# Mutating a nanobody against a viral tail assembly chaperone

The target was a tail assembly chaperone from a prokaryotic dsDNA virus.

Target sequence: MKKAKLKVRPDKASGQTFKAFEVEVRELNLQERAELNDKIMDKEVKQNFSFWLSIIKDCTDYSDEELNEYSLEELVQMSSVIIENANKKKLKK

Starting nanobody, numbered sequentially along the chain: EVQLAESGGGLVEPGGSLRLSCAASGRTSDILNMGWGRQAPGKQRELVATIFSYGFTIYVDSVKGRFTISRDNAKNTVYLQMNSLKPEDTAVYYCNALIAVDDDDLLLSWGQGTQVTVSS

Predicted starting complex, target first:
């Protein structure tokens, strides 16, 4: 099973600093991408803690113990990176 | 290579409205999403809202129903419409952008910030 390690780092030119983080994401097949998009496009979904956890669990191999150490804001940021990776067109070189 | 310029902050009475703008310039084709964070005096910066290129939006619970994020793709500009403002919304509001440097190298850029003050 292939994985991608996505590194998110601060843009020093903006004059802001934060701790860089990484998200290791499974490479999703077509069915998995479809299921992810169905979940995020559901008009009745509540964007609560369990929703963000479900996104991460669907797309990564992180354990519950690893995820328990993150704040809701951190889980939301991880999830946004995961969603963008699953739906983006191939990045240009 | 991406620059973010916020505008639209100011002083407003409780219950009032403001509209923030953030214009992105430079290599804007590498932008994956844009959004807003805020930092109140003596507090840590918190997420407010994010908009994805395909229109999906994220809001923190404290602003849901009152704030609306939107995007003008032609101008590479995002907006934050803030209604029913409360004194606890007082903060410096920062625009952000998630930028693809490479397939697995992402850069989170922040603007300079714009002050929003809600006071009677």
């Amino acid at each position: 099973m292939k994985k991608a390690k996505l590194k998110v780092r601060p843009d020093k030119a903006s004059g802001q600093t934060f701790k860089a983080f990484e998200v290791e994401v499974r490479e999703l097949n077509l069915q998995e991408r479809a299921e992810l998009n169905d979940k995020i496009m559901d008009k009745e979904v509540k964007q609560n803690f369990s929703f963000w956890l479900s996104i991460i669990k669907d797309c990564t191999d992180y354990s519950d113990e690893e995820l328990n150490e993150y704040s809701l804001e951190e889980l939301v940021q991880m999830s946004s990176v995961i969603i963008e990776n699953a739906n983006k067109k191939k990045l240009k070189k | 290579e991406v620059q973010l310029a916020e505008s639209g902050g100011g002083l407003v009475e409780p219950g009032g409205s403001l509209r923030l703008s953030c214009a992105a310039s430079g290599r804007t084709s590498d932008i994956l999403n844009m959004g807003w964070g805020r930092q109140a005096p003596g507090k840590q910066r918190e997420l407010v809202a994010t908009i994805f290129s395909y229109g999906f939006t994220i809001y923190v619970d404290s602003v849901k129903g009152r704030f609306t994020i939107s995007r003008d793709n032609a101008k590479n500009t995002v907006y934050l419409q803030m209604n029913s403002l409360k004194p606890e919304d007082t903060a410096v509001y920062y625009c952000n952008a998630l930028i693809a440097v490479d397939d697995d190298d992402l850069l989170l850029s922040w603007g300079q910030g714009t002050q929003v003050t809600v006071s009677s």

Every structure and binding effect here was computed, and none was measured.

## D30T + F52I + L107P

Given D30T + F52I + L107P, the model expected weaker binding than for the starting design, our first running best. The variant could not be placed confidently on the target.

In the binder, D30 of CDR1 had no lasting contact, but F52 of CDR2 had rested on the target's helical S80, I83 and E84, and L107 of CDR3 on its R9 and D11. Isoleucine offers less surface than phenylalanine, and proline constrains the backbone. Either might have mattered.

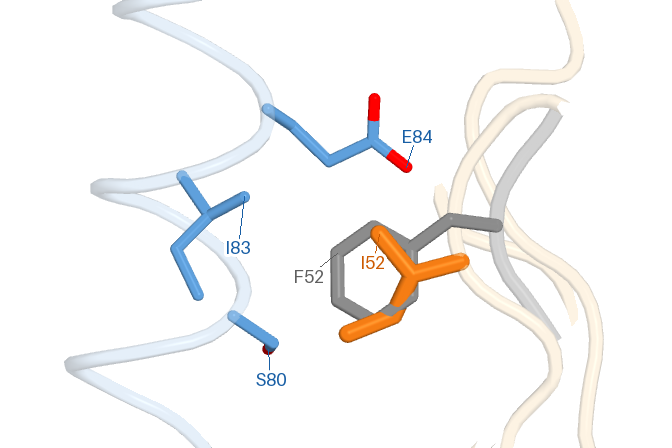
F52I overlaid on the earlier pose near target S80, I83 and E84, with the old side chain gray, the new one orange and target residues blue. Each close-up shows one of several predicted models, with close polar atoms joined by dashes; a bond that most other predictions lack is treated as absent in the text.

## L98Y + D103E + L108V

This variant's predicted affinity for the target decreased, and its pose was uncertain.

Within CDR3, L98 had only grazed target V8 and V81, and D103 target L6. L108 did more, forming backbone hydrogen bonds with target R9 and D11 while leaning on F18. A shorter valine might have lost that reach, though the bulkier tyrosine could also have been responsible.

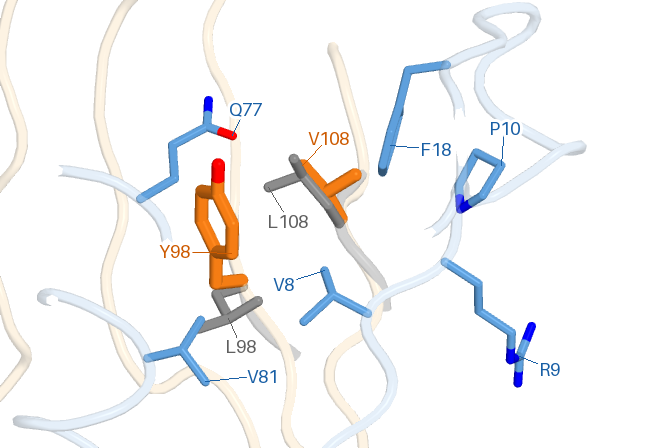
L108V and L98Y overlaid on the earlier pose, with target V8, R9, F18 and V81.

## T57S

If I had to sum up the prediction for T57S in a word, it would be neutral.

The backbone of T57, in CDR2, had hydrogen-bonded to target Q47, whereas serine only brushed that residue. Apparently neither this bond nor threonine's methyl group counted for much here. The running best kept threonine.

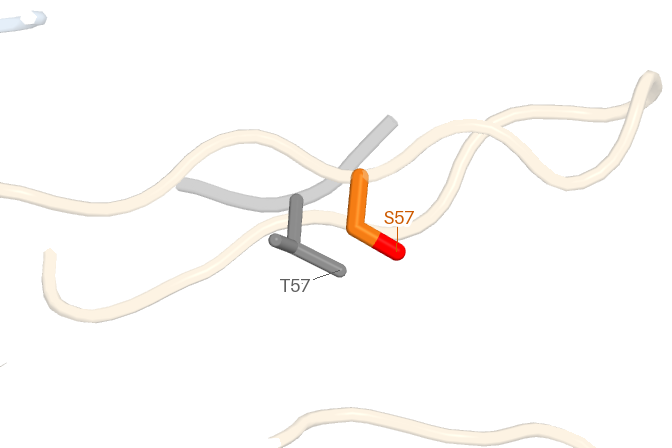
T57S, with no target residue close enough to be drawn.

## A100L + D103T + S109Y

Relative to the running best, A100L + D103T + S109Y seemed to disfavor complex formation in the model. No reliable pose emerged.

Of these CDR3 residues, A100 and D103 had made little or no contact, while S109 had sat against target D11 and hydrogen-bonded to it. Tyrosine carries its hydroxyl much farther out, so it may have suited that close partnership poorly, but it was not tested alone.

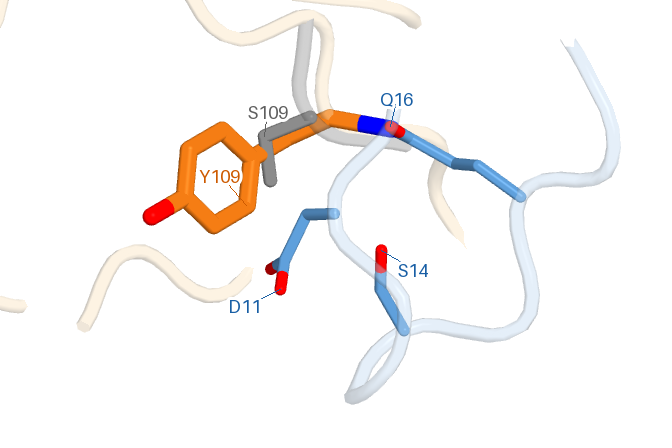
S109Y beside target D11, S14 and Q16.

## F52W + L107I

Computationally, the binder carrying F52W + L107I bound more favorably than the running best, and it took over that role.

Binder F52 had lain across target S80, I83 and E84. Tryptophan, whose ring NH can donate a hydrogen bond, both touched S80 and bonded to it. Nearby, binder N33 gained hydrogen bonds to target Q77 and S80, and binder T50 settled against target V76. Isoleucine at 107 kept leucine's contacts with target R9 and D11. The new contacts pointed toward tryptophan as the likelier cause, although the mutations were not separated.

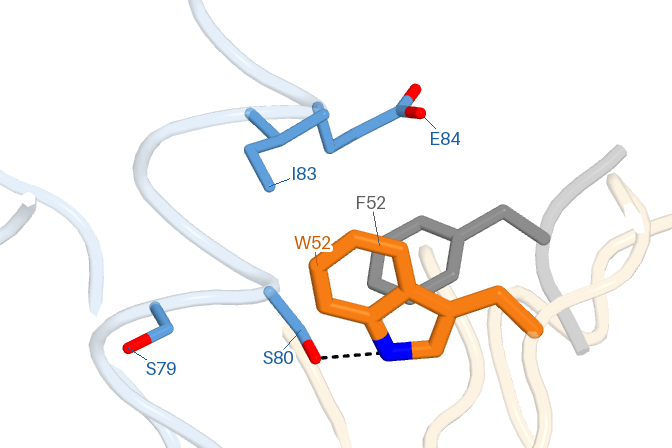
F52W beside target S79, S80, I83 and E84.

## I58P + L108H

The prediction for I58P + L108H in the binder: greatly weakened binding to the target, with no dependable pose.

I58 of CDR2 had packed against the target's W52, and binder L108 against target F18 and Q77. Proline could have distorted CDR2, while histidine put a polar ring where leucine had met an aromatic one. Both changes plausibly cost hydrophobic contact.

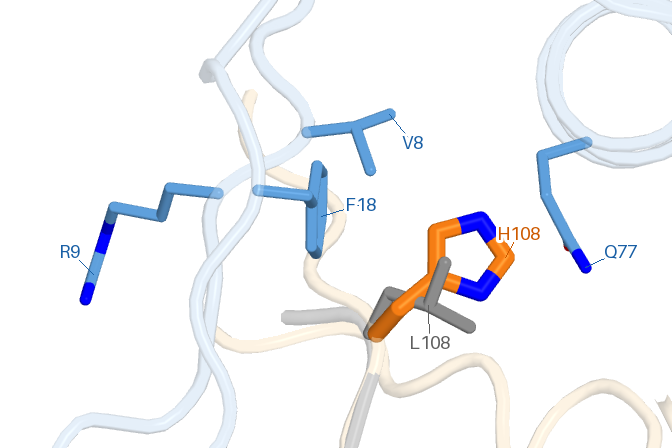
L108H overlaid on the earlier pose, with target V8, R9, F18 and Q77.

## D105E + L106E + I107R

Given D105E + L106E + I107R, the model expected much weaker binding, and it found no convincing pose.

In CDR3, D105 had formed a salt bridge with target R9, and I107 had lain against R9 and D11. L106 had paired its backbone with target K7 and R9, its side chain meeting L6, V8 and V81. Glutamate preserved the charge at 105, but at 106 it brought charge to a greasy patch, and arginine at 107 may have repelled R9.

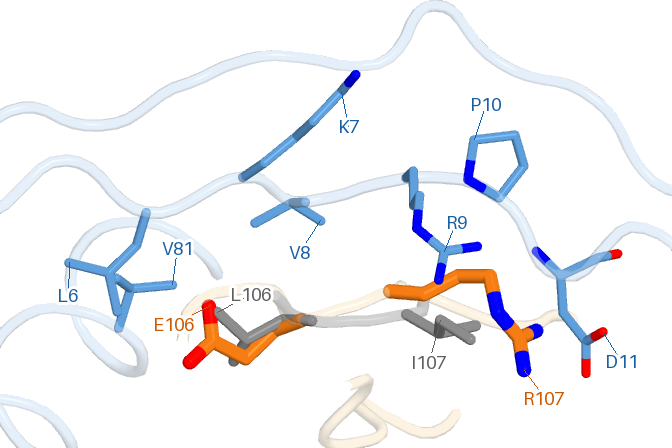
L106E and I107R overlaid on the earlier pose, with target L6, V8, R9, D11 and V81.

## L106Q

The L106Q variant's predicted affinity fell sharply, and the model lost confidence in the pose.

This time the binder changed at a single position. Glutamine could in principle make the same backbone bonds to target K7 and R9, so the likely problem was its polar amide among target L6, V8 and V81. Even without a charge, polarity seemed costly there.

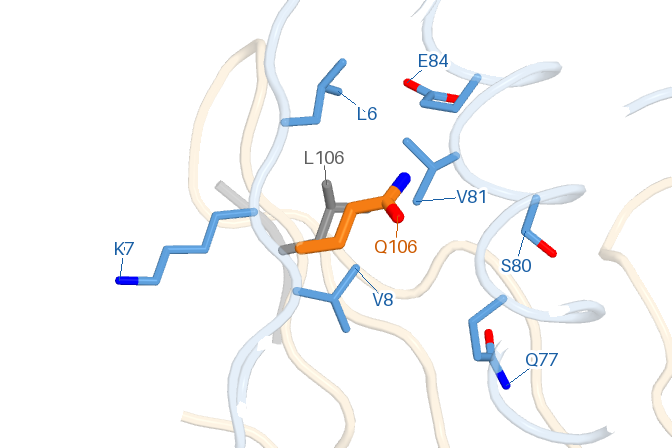
L106Q overlaid on the earlier pose, with target L6, V8 and V81.

## W52Q + D104Q + L108T

If I had to sum up the prediction for W52Q + D104Q + L108T, it would be far worse. The binder's placement was unresolved.

Binder W52 gave up the ring that had met target S80, and L108, the neighbor of target F18, became smaller and more polar. D104 had touched target L6 and paired with K7 through its backbone, a bond glutamine could also offer. I would suspect the two lost nonpolar surfaces, without being able to choose between them.

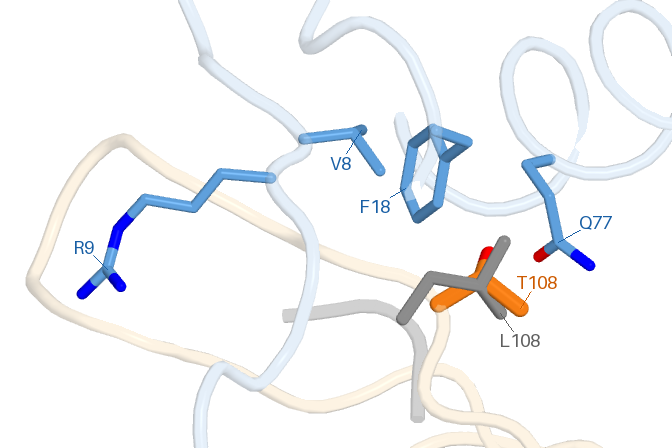
L108T overlaid on the earlier pose, with target V8, R9, F18 and Q77.

## N33T + W52Q + L106D

Relative to the running best, N33T + W52Q + L106D was predicted to disfavor the complex, again without a trustworthy pose.

Binder N33, in CDR1, had bonded to target Q77 and S80, and binder W52 also to S80, so both polar partnerships were at risk. Aspartate at 106 meanwhile placed a charge by target L6, V8 and V81, where glutamine alone had already fared badly.

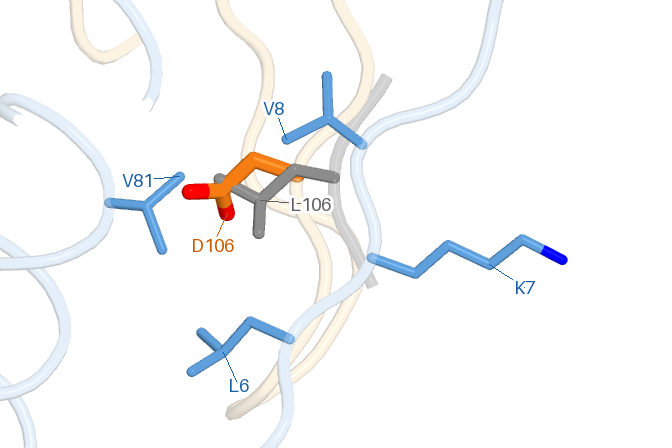
L106D overlaid on the earlier pose, with target L6, K7, V8 and V81.

## I107H

Computationally, the binder carrying I107H bound far less favorably than the running best, and its pose became doubtful.

Binder I107 had rested on target R9 and D11. Those charged neighbors might seem to invite a polar partner, but arginine also has a hydrocarbon stem. An aliphatic side chain probably fitted against it better than histidine's ring did.

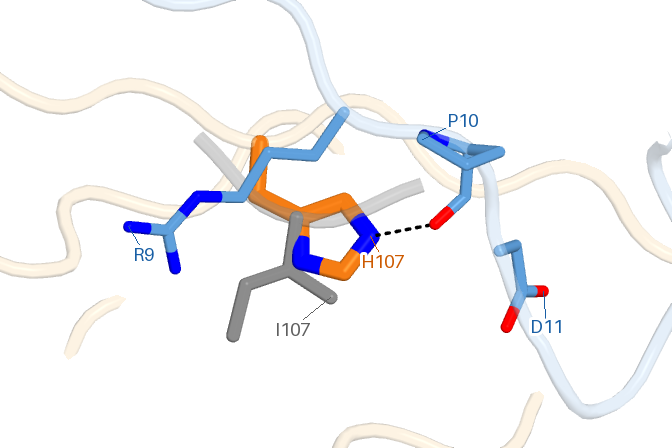
I107H beside target R9, P10 and D11.

## L32H + D104Q + L108W

The forecast for L32H + D104Q + L108W in the binder: weaker binding, in a shifted pose.

In CDR1, H32 kept leucine's contact with target E84 and added a hydrogen bond. Binder Q104 retained the backbone bond to target K7 but lost L6. Binder W108 spread across target V8, F18, F21, Q77, S80 and V81, yet lost its backbone bond to D11.

New contacts appeared elsewhere, including binder W52 with target E84. However, binder N33 lost its bonds to target Q77 and S80, and framework R45 its salt bridge to target E73. Perhaps the large ring at 108 pushed the binder out of position.

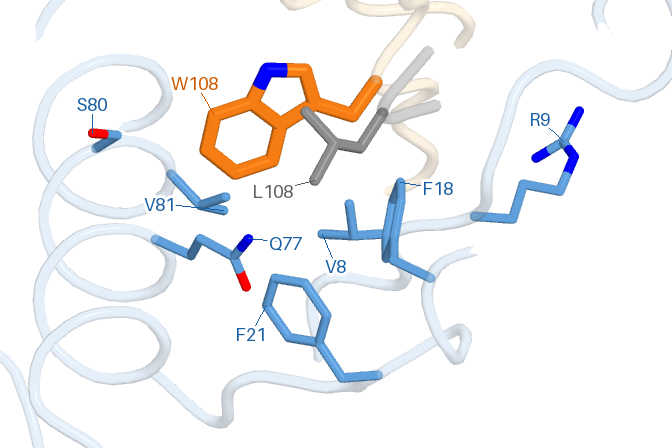
L108W among target V8, F18, F21, Q77, S80 and V81.

## L106F

Given L106F, the model expected improved binding, and this variant became the running best.

Phenylalanine preserved leucine's backbone bonds to target K7 and R9 and its packing on L6, V8 and V81, while also reaching K7 and E84. A larger nonpolar side chain apparently filled this space between strand and helix more fully. Elsewhere, framework L47 gained contact with target L72 and E73, and binder F56 with the target's W52, although binder L108 lost its backbone bond to target D11.

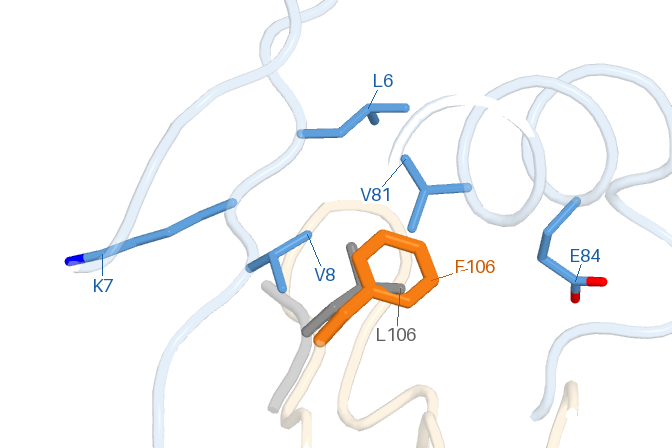
L106F among target L6, K7, V8, V81 and E84.

## I107D

The I107D variant's predicted affinity dropped steeply, leaving no credible pose.

Aspartate might have paired with target R9, but it also brought a negative charge near target D11 and removed the hydrocarbon that had covered both. Together with histidine, it suggested that binder position 107 needed nonpolar packing.

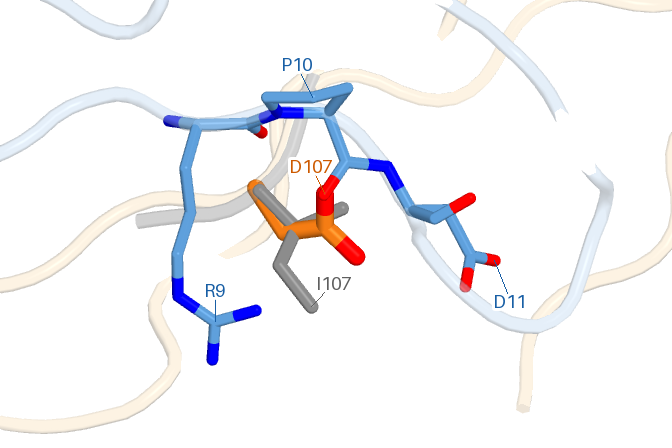
I107D overlaid on the earlier pose, with target R9, P10 and D11.

## L32Y + I58L + D105W

My summary of the prediction for L32Y + I58L + D105W would be much worse.

Binder Y32 still touched target E84. Binder L58 kept the target's W52 but exchanged F49 for N48 and V76. Binder W105 lay against target K7 and R9 without aspartate's salt bridge, and binder L98 lost contact with target Q77. The missing charge pair was a plausible cause, though these modest changes did not fully explain so large a drop.

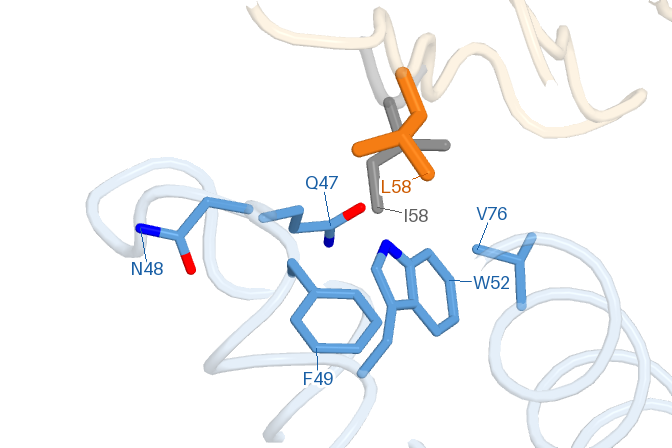
I58L beside target N48, F49, W52 and V76.

## N33Q + D103L + F106Y

Relative to the running best, N33Q + D103L + F106Y appeared to disfavor binding in the model.

Binder Q33 held on to target S80 but lost asparagine's bond to Q77. Binder L103 reached target K90, where aspartate had only skimmed L6. Y106 kept most of phenylalanine's contacts, apart from packing on target K7, but brought a hydroxyl to a largely nonpolar site. Other contacts shifted both ways. The lost bond or the added hydroxyl may have tipped the balance.

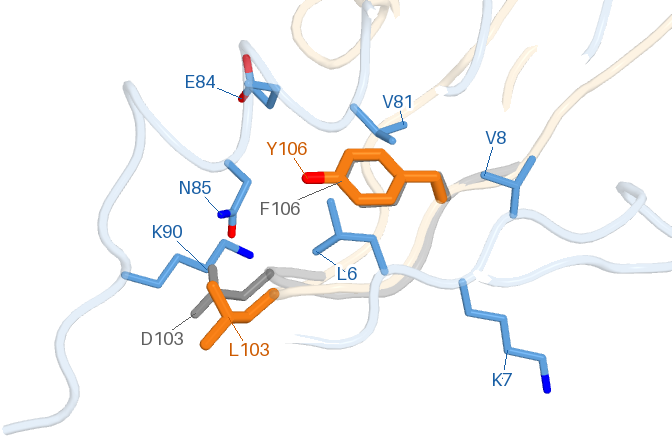
F106Y and D103L with target L6, V8, V81, E84 and K90.

## I99T + D102T + I107L

Computationally, the binder carrying I99T + D102T + I107L bound more favorably than the running best, and all three CDR3 mutations were kept.

Binder position 99 made no lasting contact before or after, and T102 only grazed target K88. Leucine, restored at 107, met target R9 and D11 as isoleucine had. The gains lay elsewhere: binder R45 hydrogen-bonded to the backbone of target T17, and the backbones of binder T57 and D103 to target Q47 and K88, respectively. The loop may have settled differently, but no single mutation could be credited.

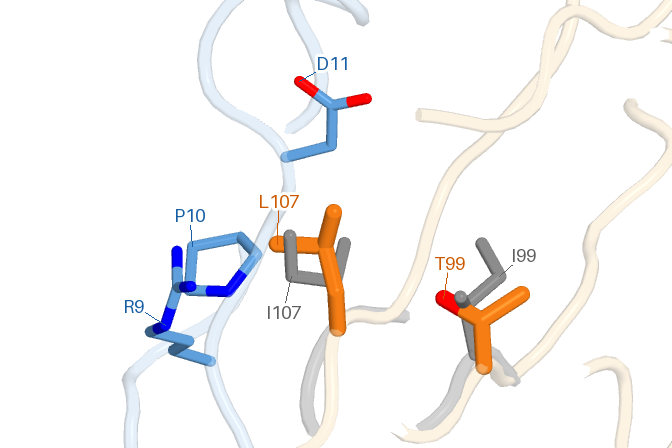
I107L and I99T, with target R9, P10 and D11.

## What this target wants from a binder

That last variant was the best overall, with a confidently modelled interface and far better predicted binding than the start. Its net mutations were F52W + I99T + D102T + L106F.

Final sequence: EVQLAESGGGLVEPGGSLRLSCAASGRTSDILNMGWGRQAPGKQRELVATIWSYGFTIYVDSVKGRFTISRDNAKNTVYLQMNSLKPEDTAVYYCNALTAVTDDDFLLSWGQGTQVTVSS

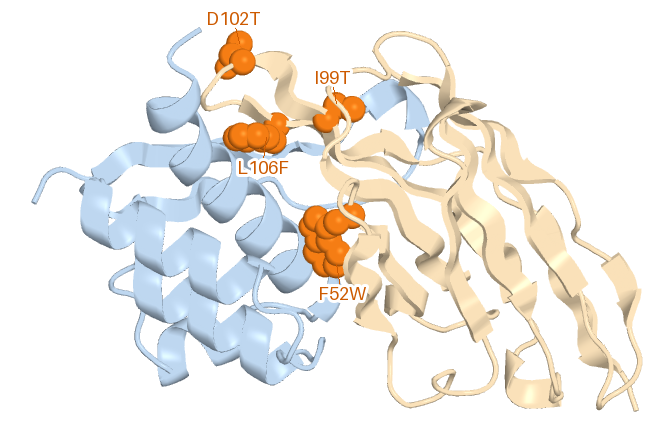
The final complex, with the target pale blue, the binder pale orange and the side chains that differ from the start as orange spheres.

The predictions favored a CDR3 that paired its backbone, at 104, 106 and 108, with target K7, R9 and D11. The clearest preferences were a large nonpolar side chain at binder 106, with phenylalanine the best tried, and leucine or isoleucine at 107. The best design also kept binder D105 for target R9, L108 for F18 and S109 for D11, although these were only ever changed in combinations.

On the target's helical face, the predictions favored designs with tryptophan at binder 52 and asparagine at 33, bonding around target Q77 and S80. Binder F56 and I58 covered the target's W52, while framework R45, L47 and W110 extended the interface to target E73, F49 and F18, respectively.

Above all, the predictions argued against polar or charged side chains at binder 106 and 107. More tentatively, they discouraged prolines at contact positions, replacing L108 and giving up the salt bridge at 105. Extra contacts at one position did not ensure better predicted binding when established ones were lost.